Engineer: The target is an MxaD family protein from Actinomycetes, and the binder is a 65-residue minibinder.

Target sequence: MGRQRARTFSFEVNRVSTASPERLFAMETDAPGWTDWARPLVLISRWERTGEPETAGLGAVRVVGAWPVLLRERTVAYEQDRLHAYSFAADRPLKEYHAEVRFTPNAAGGTDLRWTASFRETVPGTGPGIRLVMRTVISVVSARMVRAAERG

Starting binder sequence: VDEERRRQEEEDEEEEEVLVPALRAMRKLNAKNGGGDFDPDDQDENFLKTIPIAAAALARLRRRR

The two are predicted to dock like this:
Amino acid sequence: MGRQRARTFSFEVNRVSTASPERLFAMETDAPGWTDWARPLVLISRWERTGEPETAGLGAVRVVGAWPVLLRERTVAYEQDRLHAYSFAADRPLKEYHAEVRFTPNAAGGTDLRWTASFRETVPGTGPGIRLVMRTVISVVSARMVRAAERG
Amino acid sequence: VDEERRRQEEEDEEEEEVLVPALRAMRKLNAKNGGGDFDPDDQDENFLKTIPIAAAALARLRRRR
Repeated sequence: MGRQRARTFSFEVNRVSTASPERLFAMETDAPGWTDWARPLVLISRWERTGEPETAGLGAVRVVGAWPVLLRERTVAYEQDRLHAYSFAADRPLKEYHAEVRFTPNAAGGTDLRWTASFRETVPGTGPGIRLVMRTVISVVSARMVRAAERG
Repeated sequence: VDEERRRQEEEDEEEEEVLVPALRAMRKLNAKNGGGDFDPDDQDENFLKTIPIAAAALARLRRRR
């Protein structure tokens, strides 16, 4: 007898940038700075709690979005200039949301940026719509980040 | 000129222009409360109500492509 369990949905956004992994990582982890390049989609971005050993490190929580839709994102893995992974604080509004932002040096002297995420569907039938919207938000945010990083 | 990068930038801009009105619609629905960022139940509801509006608009945009 198989289990009936809530489904897991995932998405992945990839960007190739001439900017360095160090610069892109610094931009992605600089919560207050997001409002310089991610407007109008992101109008609020700040630290609710700082982490270890750096401000954006393990246990940090950032509040990101635009009222009335705000996300609280807790850092769960942090590898300087290579990986920032986060989940939603208090497992809300999406259950088991886990995102990873990977910054890989490429042969052209820039970065291959890979932003992946997964979450568990809590209301049956809502997963595909949530995935579409969240992937689109990440697609827009990552494009703006890369463009801003390349301007220098 | 990198045509693929330019096309992708145009698509990202179109998608952003769809997402912003979905947020404004949600703001109108919450005008009575004046701001519910300290109430976790309001935050979940705000997010979940935004999804169908944004998803429908994105689906319409993708059909035109």

Analyst: Everything said here about structure or binding is computed, not measured at a bench.

Engineer: The first variant carries I51->V and A54->T, both in the binder's helix 2. Does it keep, beat or fall short of the reference's predicted binding?

Analyst: It is predicted to keep it, at about the same level, so the starting design stays the reference. I51 sits against the target's I130 and V133; V51 rests on G129 and I130 instead. T54 still meets V133, as A54 does. Valine is smaller than isoleucine but just as greasy, which probably explains why little changes.

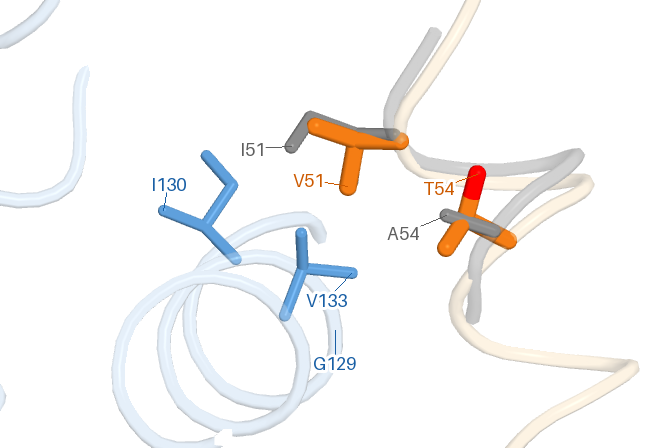
I51->V and A54->T in close-up, with the old side chains gray, the new ones orange and the target's G129, I130 and V133 blue. Only one of the repeated predictions is pictured each time, with dashes for its possible hydrogen bonds; some don't hold up in repeat predictions, and the text doesn't count them.

Engineer: Now F47->Y with A55->P, also in helix 2. Do these edits reduce the binder's affinity for the target?

Analyst: Yes, predicted affinity decreases, and the reference stays. F47 nestles among the target's L71, P93, L94 and M134, while A55 lies against G129. The variant has no reliably modelled pose, so there are no new contacts to read. Proline tends to disrupt a helix, so P55 is a reasonable suspect, but the two edits can't be separated.

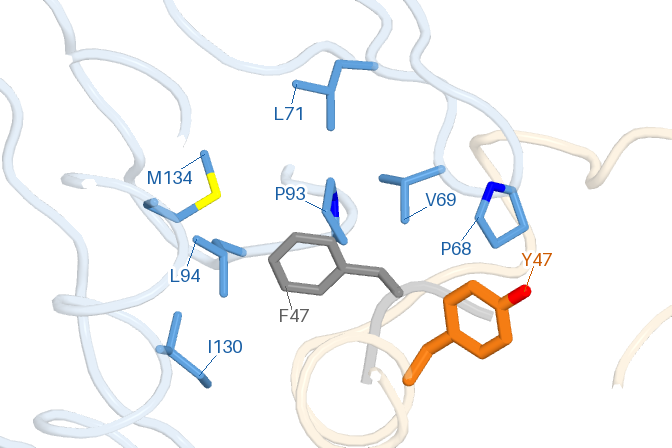
F47->Y in close-up, with the target's P68, V69, L71, P93, L94, I130 and M134.

Engineer: Next, D12->L in helix 1 and A59->R in helix 2. Would you expect them to destabilise the complex?

Analyst: No, the complex is likely stabilised, and both edits carry forward into a new reference. D12 has a salt bridge with the target's R15, a hydrogen bond to S139 and contact with A143. L12 gives those up and lies against S139 and V140. A59 only grazes L132, whereas R59 makes fuller contact with it. Elsewhere, the binder's F38 gains contact with L70. Greasy contact at position 12 may outweigh the lost charge pairing, but R59 could share the credit.

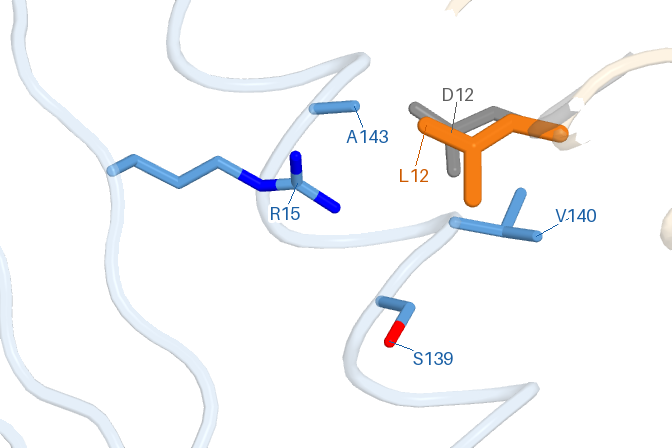
D12->L in close-up, with the target's R15, S139, V140 and A143.

Engineer: What do L19->R, in helix 1, and D37->S, in the loop between the helices, do to affinity?

Analyst: They lower it sharply, by prediction, so the reference is unchanged. L19 is tucked against the target's L41 and V137; D37 has no steady contact to lose. The variant's pose can't be trusted. Putting a charged arginine where a greasy leucine sat is the likelier cause, though D37->S isn't tested alone.

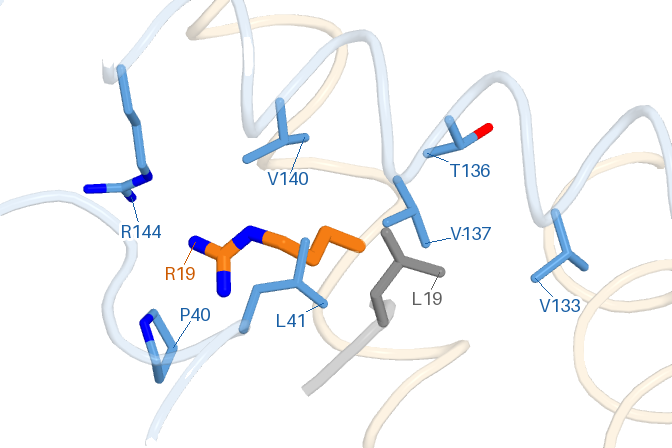
L19->R in close-up, with the target's P40, L41, V133, T136, V137, V140 and R144.

Engineer: P40->V, at the start of helix 2, comes with L58->M, further along it. How does the variant's predicted binding compare with the reference?

Analyst: It is predicted to fall far short, and the reference stays. The binder's P40 makes a hydrogen bond to the target's R92 through its backbone, and L58 lies against L132, V133 and T136. No dependable pose emerges for the variant. Valine and methionine are both hydrophobic, like the residues they replace, so the contacts don't explain so large a drop.

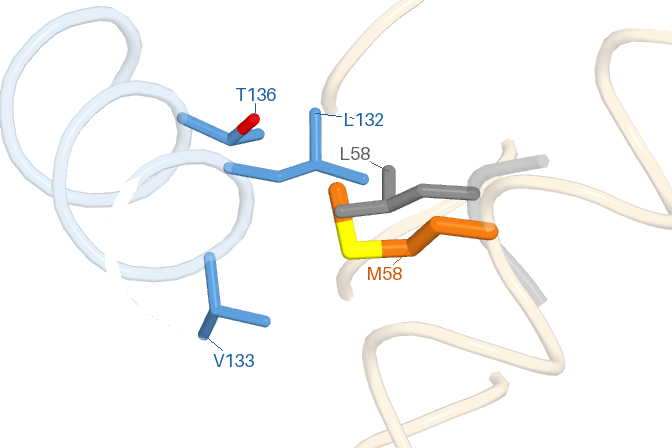
L58->M in close-up, with the target's L132, V133 and T136.

Engineer: L19 again, this time L19->Y, with N30->F near the end of helix 1. Is affinity reduced?

Analyst: Yes, it is predicted to decrease, and neither edit is kept. Y19 leaves the target's L41 and V137 for T136 and V140. F30 still touches P68 but loses W67, which N30 also reaches. Nearby, L12 shifts from S139 and V140 to A143, and E15 loses T136. Q8 gains contact with V16 and a hydrogen bond to its backbone, without rescuing the variant. The bulkier tyrosine may be crowding its neighbours, though F30 could contribute.

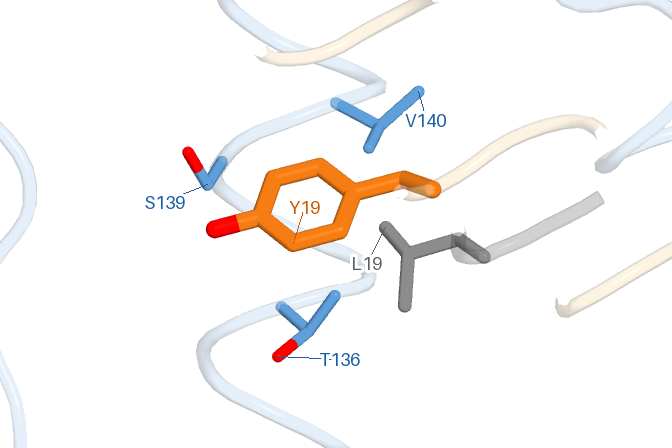
L19->Y in close-up, the old binder laid onto the new pose, with the target's T136, S139 and V140.

Engineer: Then E13->W and E16->D, both in helix 1. Would they destabilise the complex?

Analyst: Yes, the complex is likely destabilised, and badly; the reference holds. E13 has only a glancing contact with the target's R147. E16 does more, with a salt bridge to R144 and contact with the target's P40, L41 and V140. The variant yields no reliable pose. Aspartate keeps the negative charge but is shorter, so it may not reach as well; the large tryptophan at 13 could equally be to blame.

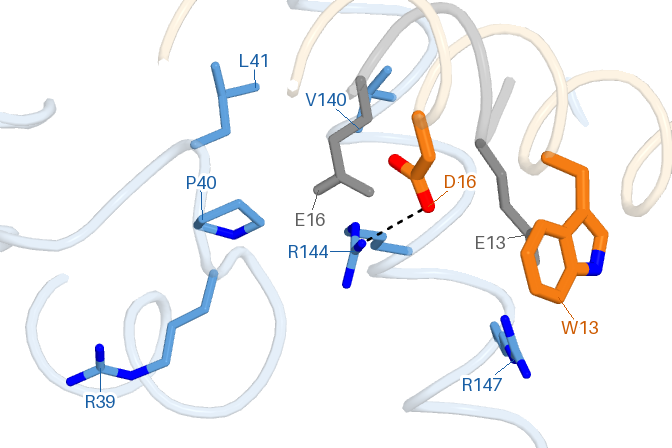
E16->D and E13->W in close-up, with the target's R39, P40, L41, V140, R144 and R147.

Engineer: What about P40->Q with I51->S, both in helix 2? What happens to affinity?

Analyst: It drops a long way, by prediction, so the reference remains. I51 fills a greasy patch formed by the target's G129, I130 and V133, while the binder's P40 again offers its backbone hydrogen bond to R92. The variant has no trustworthy pose. Serine is small and polar, a poor match for that patch, but P40->Q may also do harm.

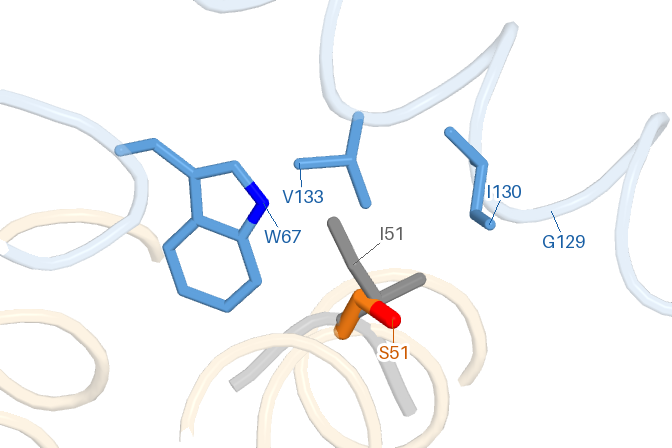
I51->S in close-up, with the target's W67, G129, I130 and V133.

Engineer: I51->V returns, now with N46->T, also in helix 2. Does the variant hold the reference's level?

Analyst: No, it is predicted to fall short, and the reference stays put. N46 touches the target's P68 and hydrogen-bonds to its backbone; T46 keeps the touch but not the bond. V51 keeps I130 and loses G129 and V133, and F47 loses L71. The missing hydrogen bond is a plausible cause, since I51->V held steady alongside A54->T. That comparison comes from an earlier reference, so it is a hint only.

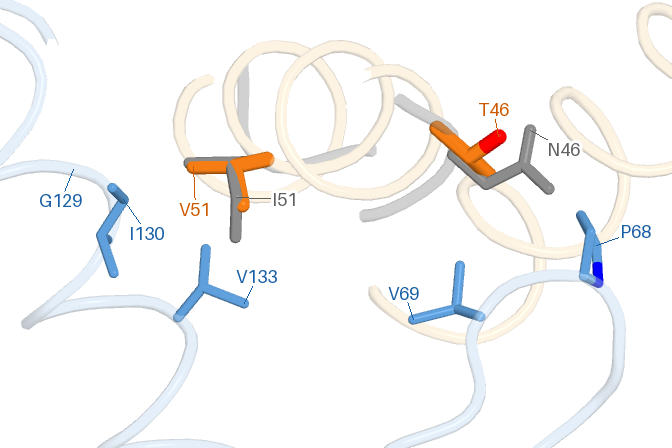
I51->V and N46->T in close-up, with the target's P68, V69, G129, I130 and V133.

Engineer: Next are A31->L, at the end of helix 1, and Q43->L, early in helix 2. Do they cost affinity?

Analyst: No, predicted affinity increases, and both edits join the reference. Q43 makes a hydrogen bond to the backbone of the target's L70. L43 swaps that for greasy contact with L70 and R72. Position 31 has no steady contact before or after. Around them, V20 gains L41 and R24 gains a hydrogen bond to the backbone of the target's P40, while L19 loses L41, R27 loses P68 and N30 loses W67. Leucine's hydrophobic match with L70 probably helps, though L31 could matter indirectly.

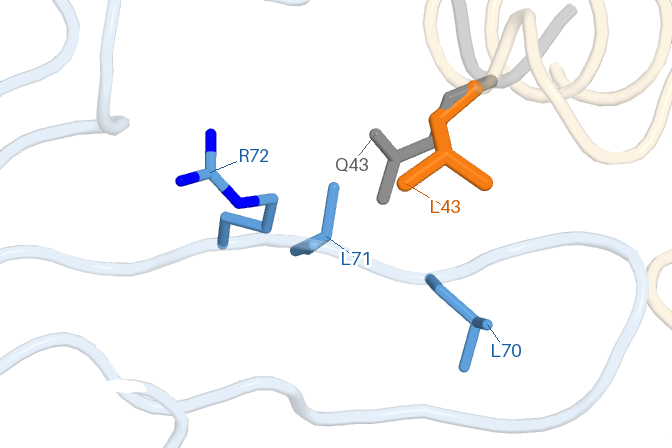
Q43->L in close-up, with the target's L70, L71 and R72.

Engineer: L23->I in helix 1 and I51->S in helix 2: is the complex destabilised?

Analyst: Yes, very likely, and by a wide margin; the reference is unchanged. L23 only brushes the target's L41, P68 and V69, whereas I51 rests firmly on I130 and V133. No reliable pose is found for the variant. I51->S has now failed beside two different partners, which suggests that polar serine doesn't suit this greasy spot, but neither test isolates it.

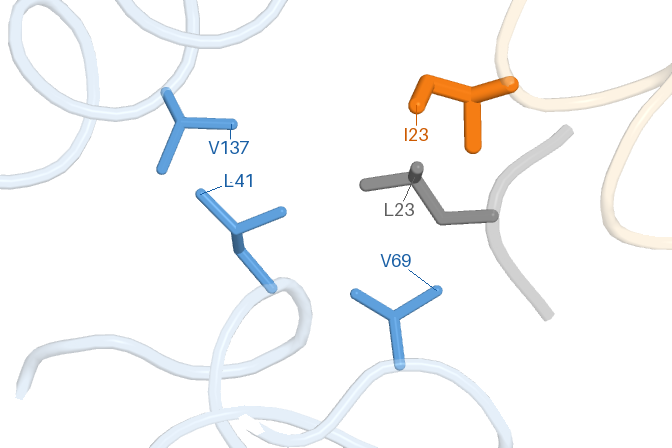
L23->I in close-up, the variant laid onto the earlier design's pose, with the target's L41, V69 and V137.

Engineer: L12, brought in earlier, now becomes methionine: L12->M, together with A55->I in helix 2. What is the effect on affinity?

Analyst: A large predicted loss, so L12 and A55 both stay. L12 lies against the target's S139, and A55 against G129. The variant's pose is unreliable. Methionine is still hydrophobic, so the bulkier isoleucine at 55 seems the likelier problem if space beside G129 is tight. That remains a guess, as the edits came together.

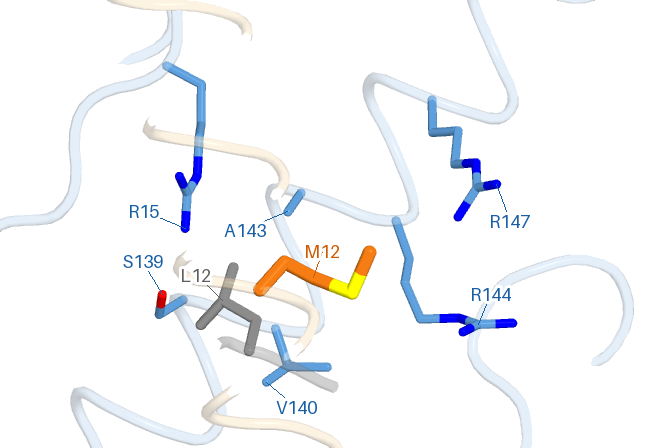
L12->M in close-up, with the target's R15, S139, V140, A143, R144 and R147.

Engineer: L48->Y and R62->E, both in helix 2. Does this variant retain, exceed or miss the reference's binding?

Analyst: It is predicted to exceed it, and both edits carry forward. L48 has no steady contact with the target. Y48 lies against P93 and V123 and hydrogen-bonds to the backbone of P93. Position 62 only skims L132 either way. In addition, N30 regains W67, D41 forms a salt bridge with R92, and F47 trades M134 for I130. Tyrosine offers both an aromatic ring and a polar group, which probably accounts for much of the gain, though R62->E isn't ruled out.

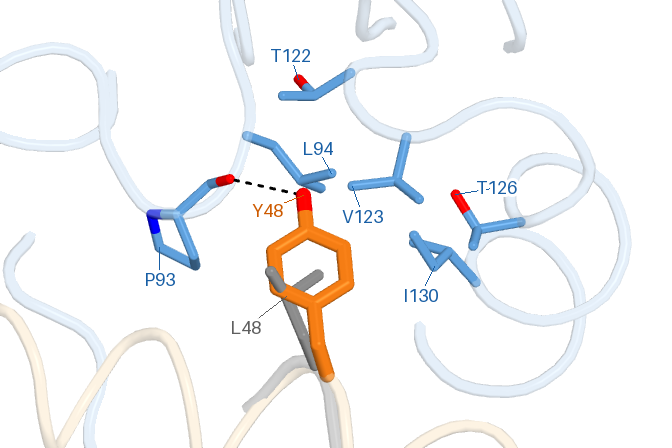
L48->Y in close-up, with the target's P93, L94, T122, V123, T126 and I130.

Engineer: L23->I again, now with F38->P in the loop. Does affinity suffer?

Analyst: Yes, it is predicted to decrease, and the reference stays. L23 grazes the target's L41, P68, V69 and V133, while I23 settles on A66. P38 still touches W67, as F38 does. M26 and N30 gain P68, but V20 loses L41, and R24 loses its hydrogen bonds to the backbone of the target's P40 and L41. Those lost polar contacts may be why, but which edit causes them is unclear.

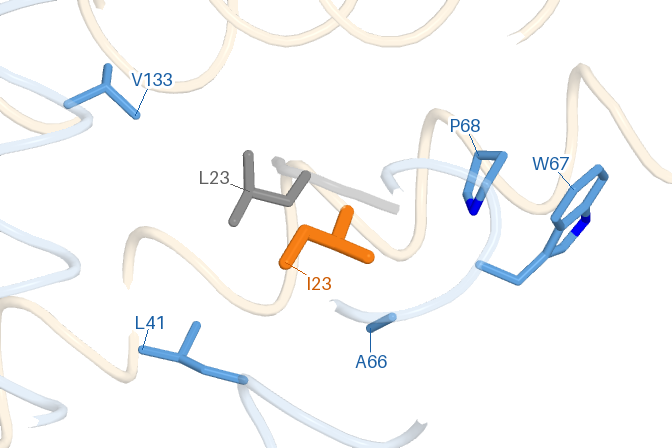
L23->I in close-up, with the target's L41, A66, W67, P68 and V133.

Engineer: Now R27->G in helix 1 and G36->A in the loop. Would the complex be destabilised?

Analyst: No, its stability likely stays about the same, so the reference is kept as it is. R27 lies along the target's W67 and P68; G27, having no side chain, merely skims them. Position 36 has no steady contact either way. Y48 gains T126, and D41 loses its salt bridge with R92. The arginine's contacts here seem to add little.

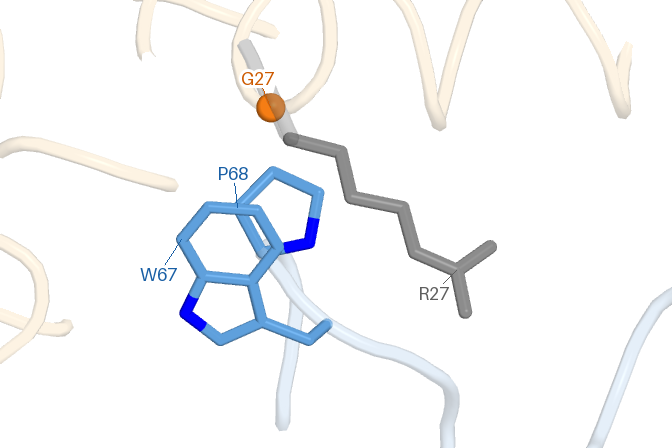
R27->G in close-up, with the target's W67 and P68.

Engineer: What do E9->R, in helix 1, and P40->R, at the start of helix 2, do to affinity?

Analyst: They lower it, by prediction, and neither is adopted. E9 has no steady contact, and R9 only grazes the target's R147. The binder's P40 lightly touches R92, but R40 ends up near R72, another positive charge. N30 also loses W67. Repulsion between like charges is a sensible explanation, with either new arginine a possible source.

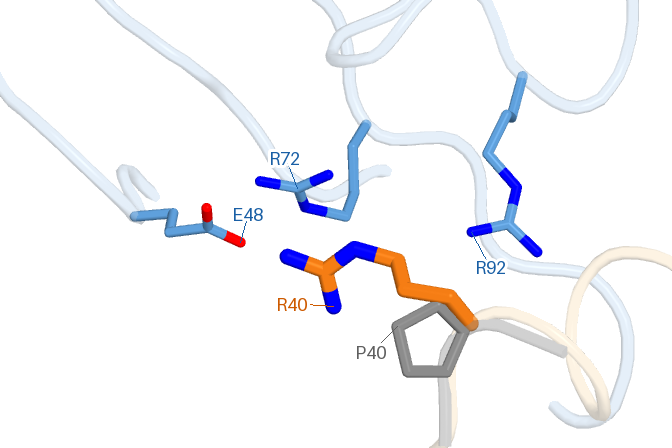
P40->R in close-up, with the target's E48, R72 and R92.

Engineer: V18->I in helix 1 with T50->A in helix 2: how does it compare with the reference?

Analyst: It is predicted to fall far short, and the reference holds. Position 18 has no steady contact before or after. T50 rests on the target's V69, which the smaller A50 hardly reaches. F38 gains P68, but R24 loses its hydrogen bonds to the backbone of the target's P40 and L41, and D41 loses its salt bridge with R92. The R92 bridge also vanished with R27->G and G36->A at no clear cost, so it is unlikely to be the whole story. The weaker contact at V69 may contribute.

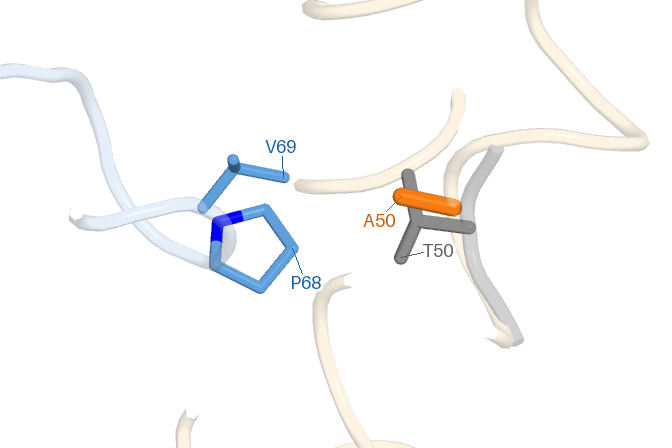
T50->A in close-up, with the target's P68 and V69.

Engineer: And D41->W with L58->T, both in helix 2. Is affinity reduced?

Analyst: Yes, heavily, by prediction, so the reference stands. D41 pairs with the target's R92, but W41 finds no steady contact. L58 covers L132, V133 and T136, and T58 loses V133. L12 drops S139 and R24 drops its backbone hydrogen bonds, while E15 gains a hydrogen bond to S139 and F38 gains P68. Threonine is smaller and more polar than leucine, so a weaker greasy contact is likely part of the loss, along with the missing charge pair.

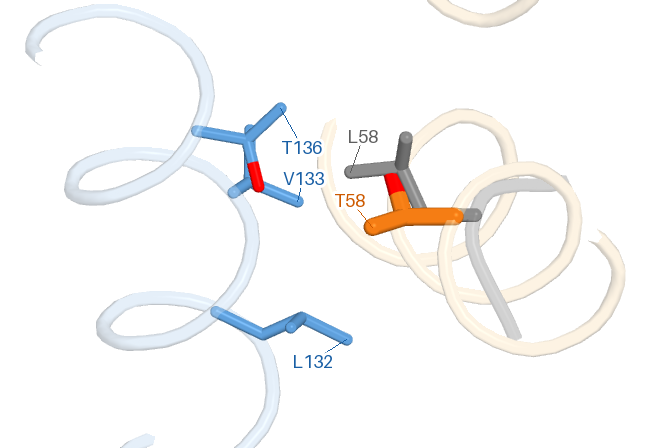
L58->T in close-up, with the target's L132, V133 and T136.

Engineer: So which design finishes as the best?

Analyst: The one carrying D12->L, A59->R, A31->L, Q43->L, L48->Y and R62->E. Its binding is predicted to be far better than the starting design's.

Final binder sequence: VDEERRRQEEELEEEEEVLVPALRAMRKLNLKNGGGDFDPDDLDENFYKTIPIAAAALRRLERRR

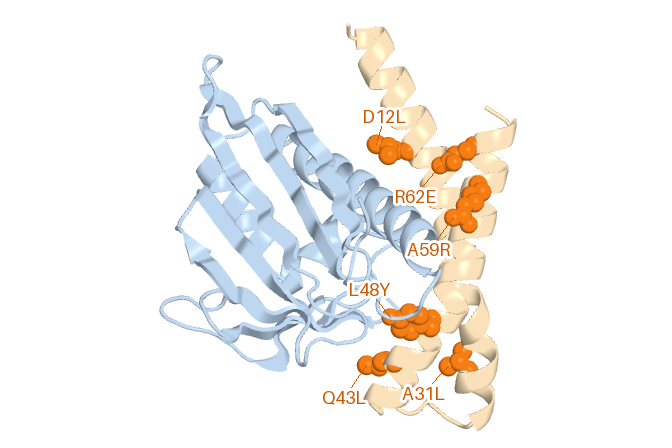
The whole final complex, with the target pale blue, the binder pale orange and the side chains that differ from the start shown as orange spheres.

Engineer: What does this target want from a binder?

Analyst: The predictions favor a greasy centre on helix 2. I51 and L58 cover the target's I130, L132, V133 and T136, and F47 sits by L71, P93, L94 and I130. Keep 51 hydrophobic: valine is tolerated in one pairing, while serine accompanies a large loss twice. At 58, leucine is the safe choice, since methionine and threonine both appear in much weaker variants. A55 should probably stay small, as proline and isoleucine each coincide with a loss.

Engineer: And around that centre?

Analyst: Leucine at 43 and tyrosine at 48 suit the target's L70 and its P93 and V123, and both arrived in improved designs. N46, with its hydrogen bond to the backbone of P68, and T50, against V69, look worth keeping. On helix 1, leucine fits at 12 and 19; arginine and tyrosine at 19 both coincide with losses.

Engineer: Where does charge belong?

Analyst: Acidic residues face the target's arginines: E16 pairs with R144, and D41 and D44 with R92. R5 pairs with the target's E150. It isn't a universal rule, because replacing D12, which paired with R15, came with a gain. Avoid adding positive charge near R72, and leave the binder's P40 alone, since valine, glutamine and arginine there all came with losses. R27 looks freer to change. Most edits were tested in pairs, so these are leanings to test one at a time.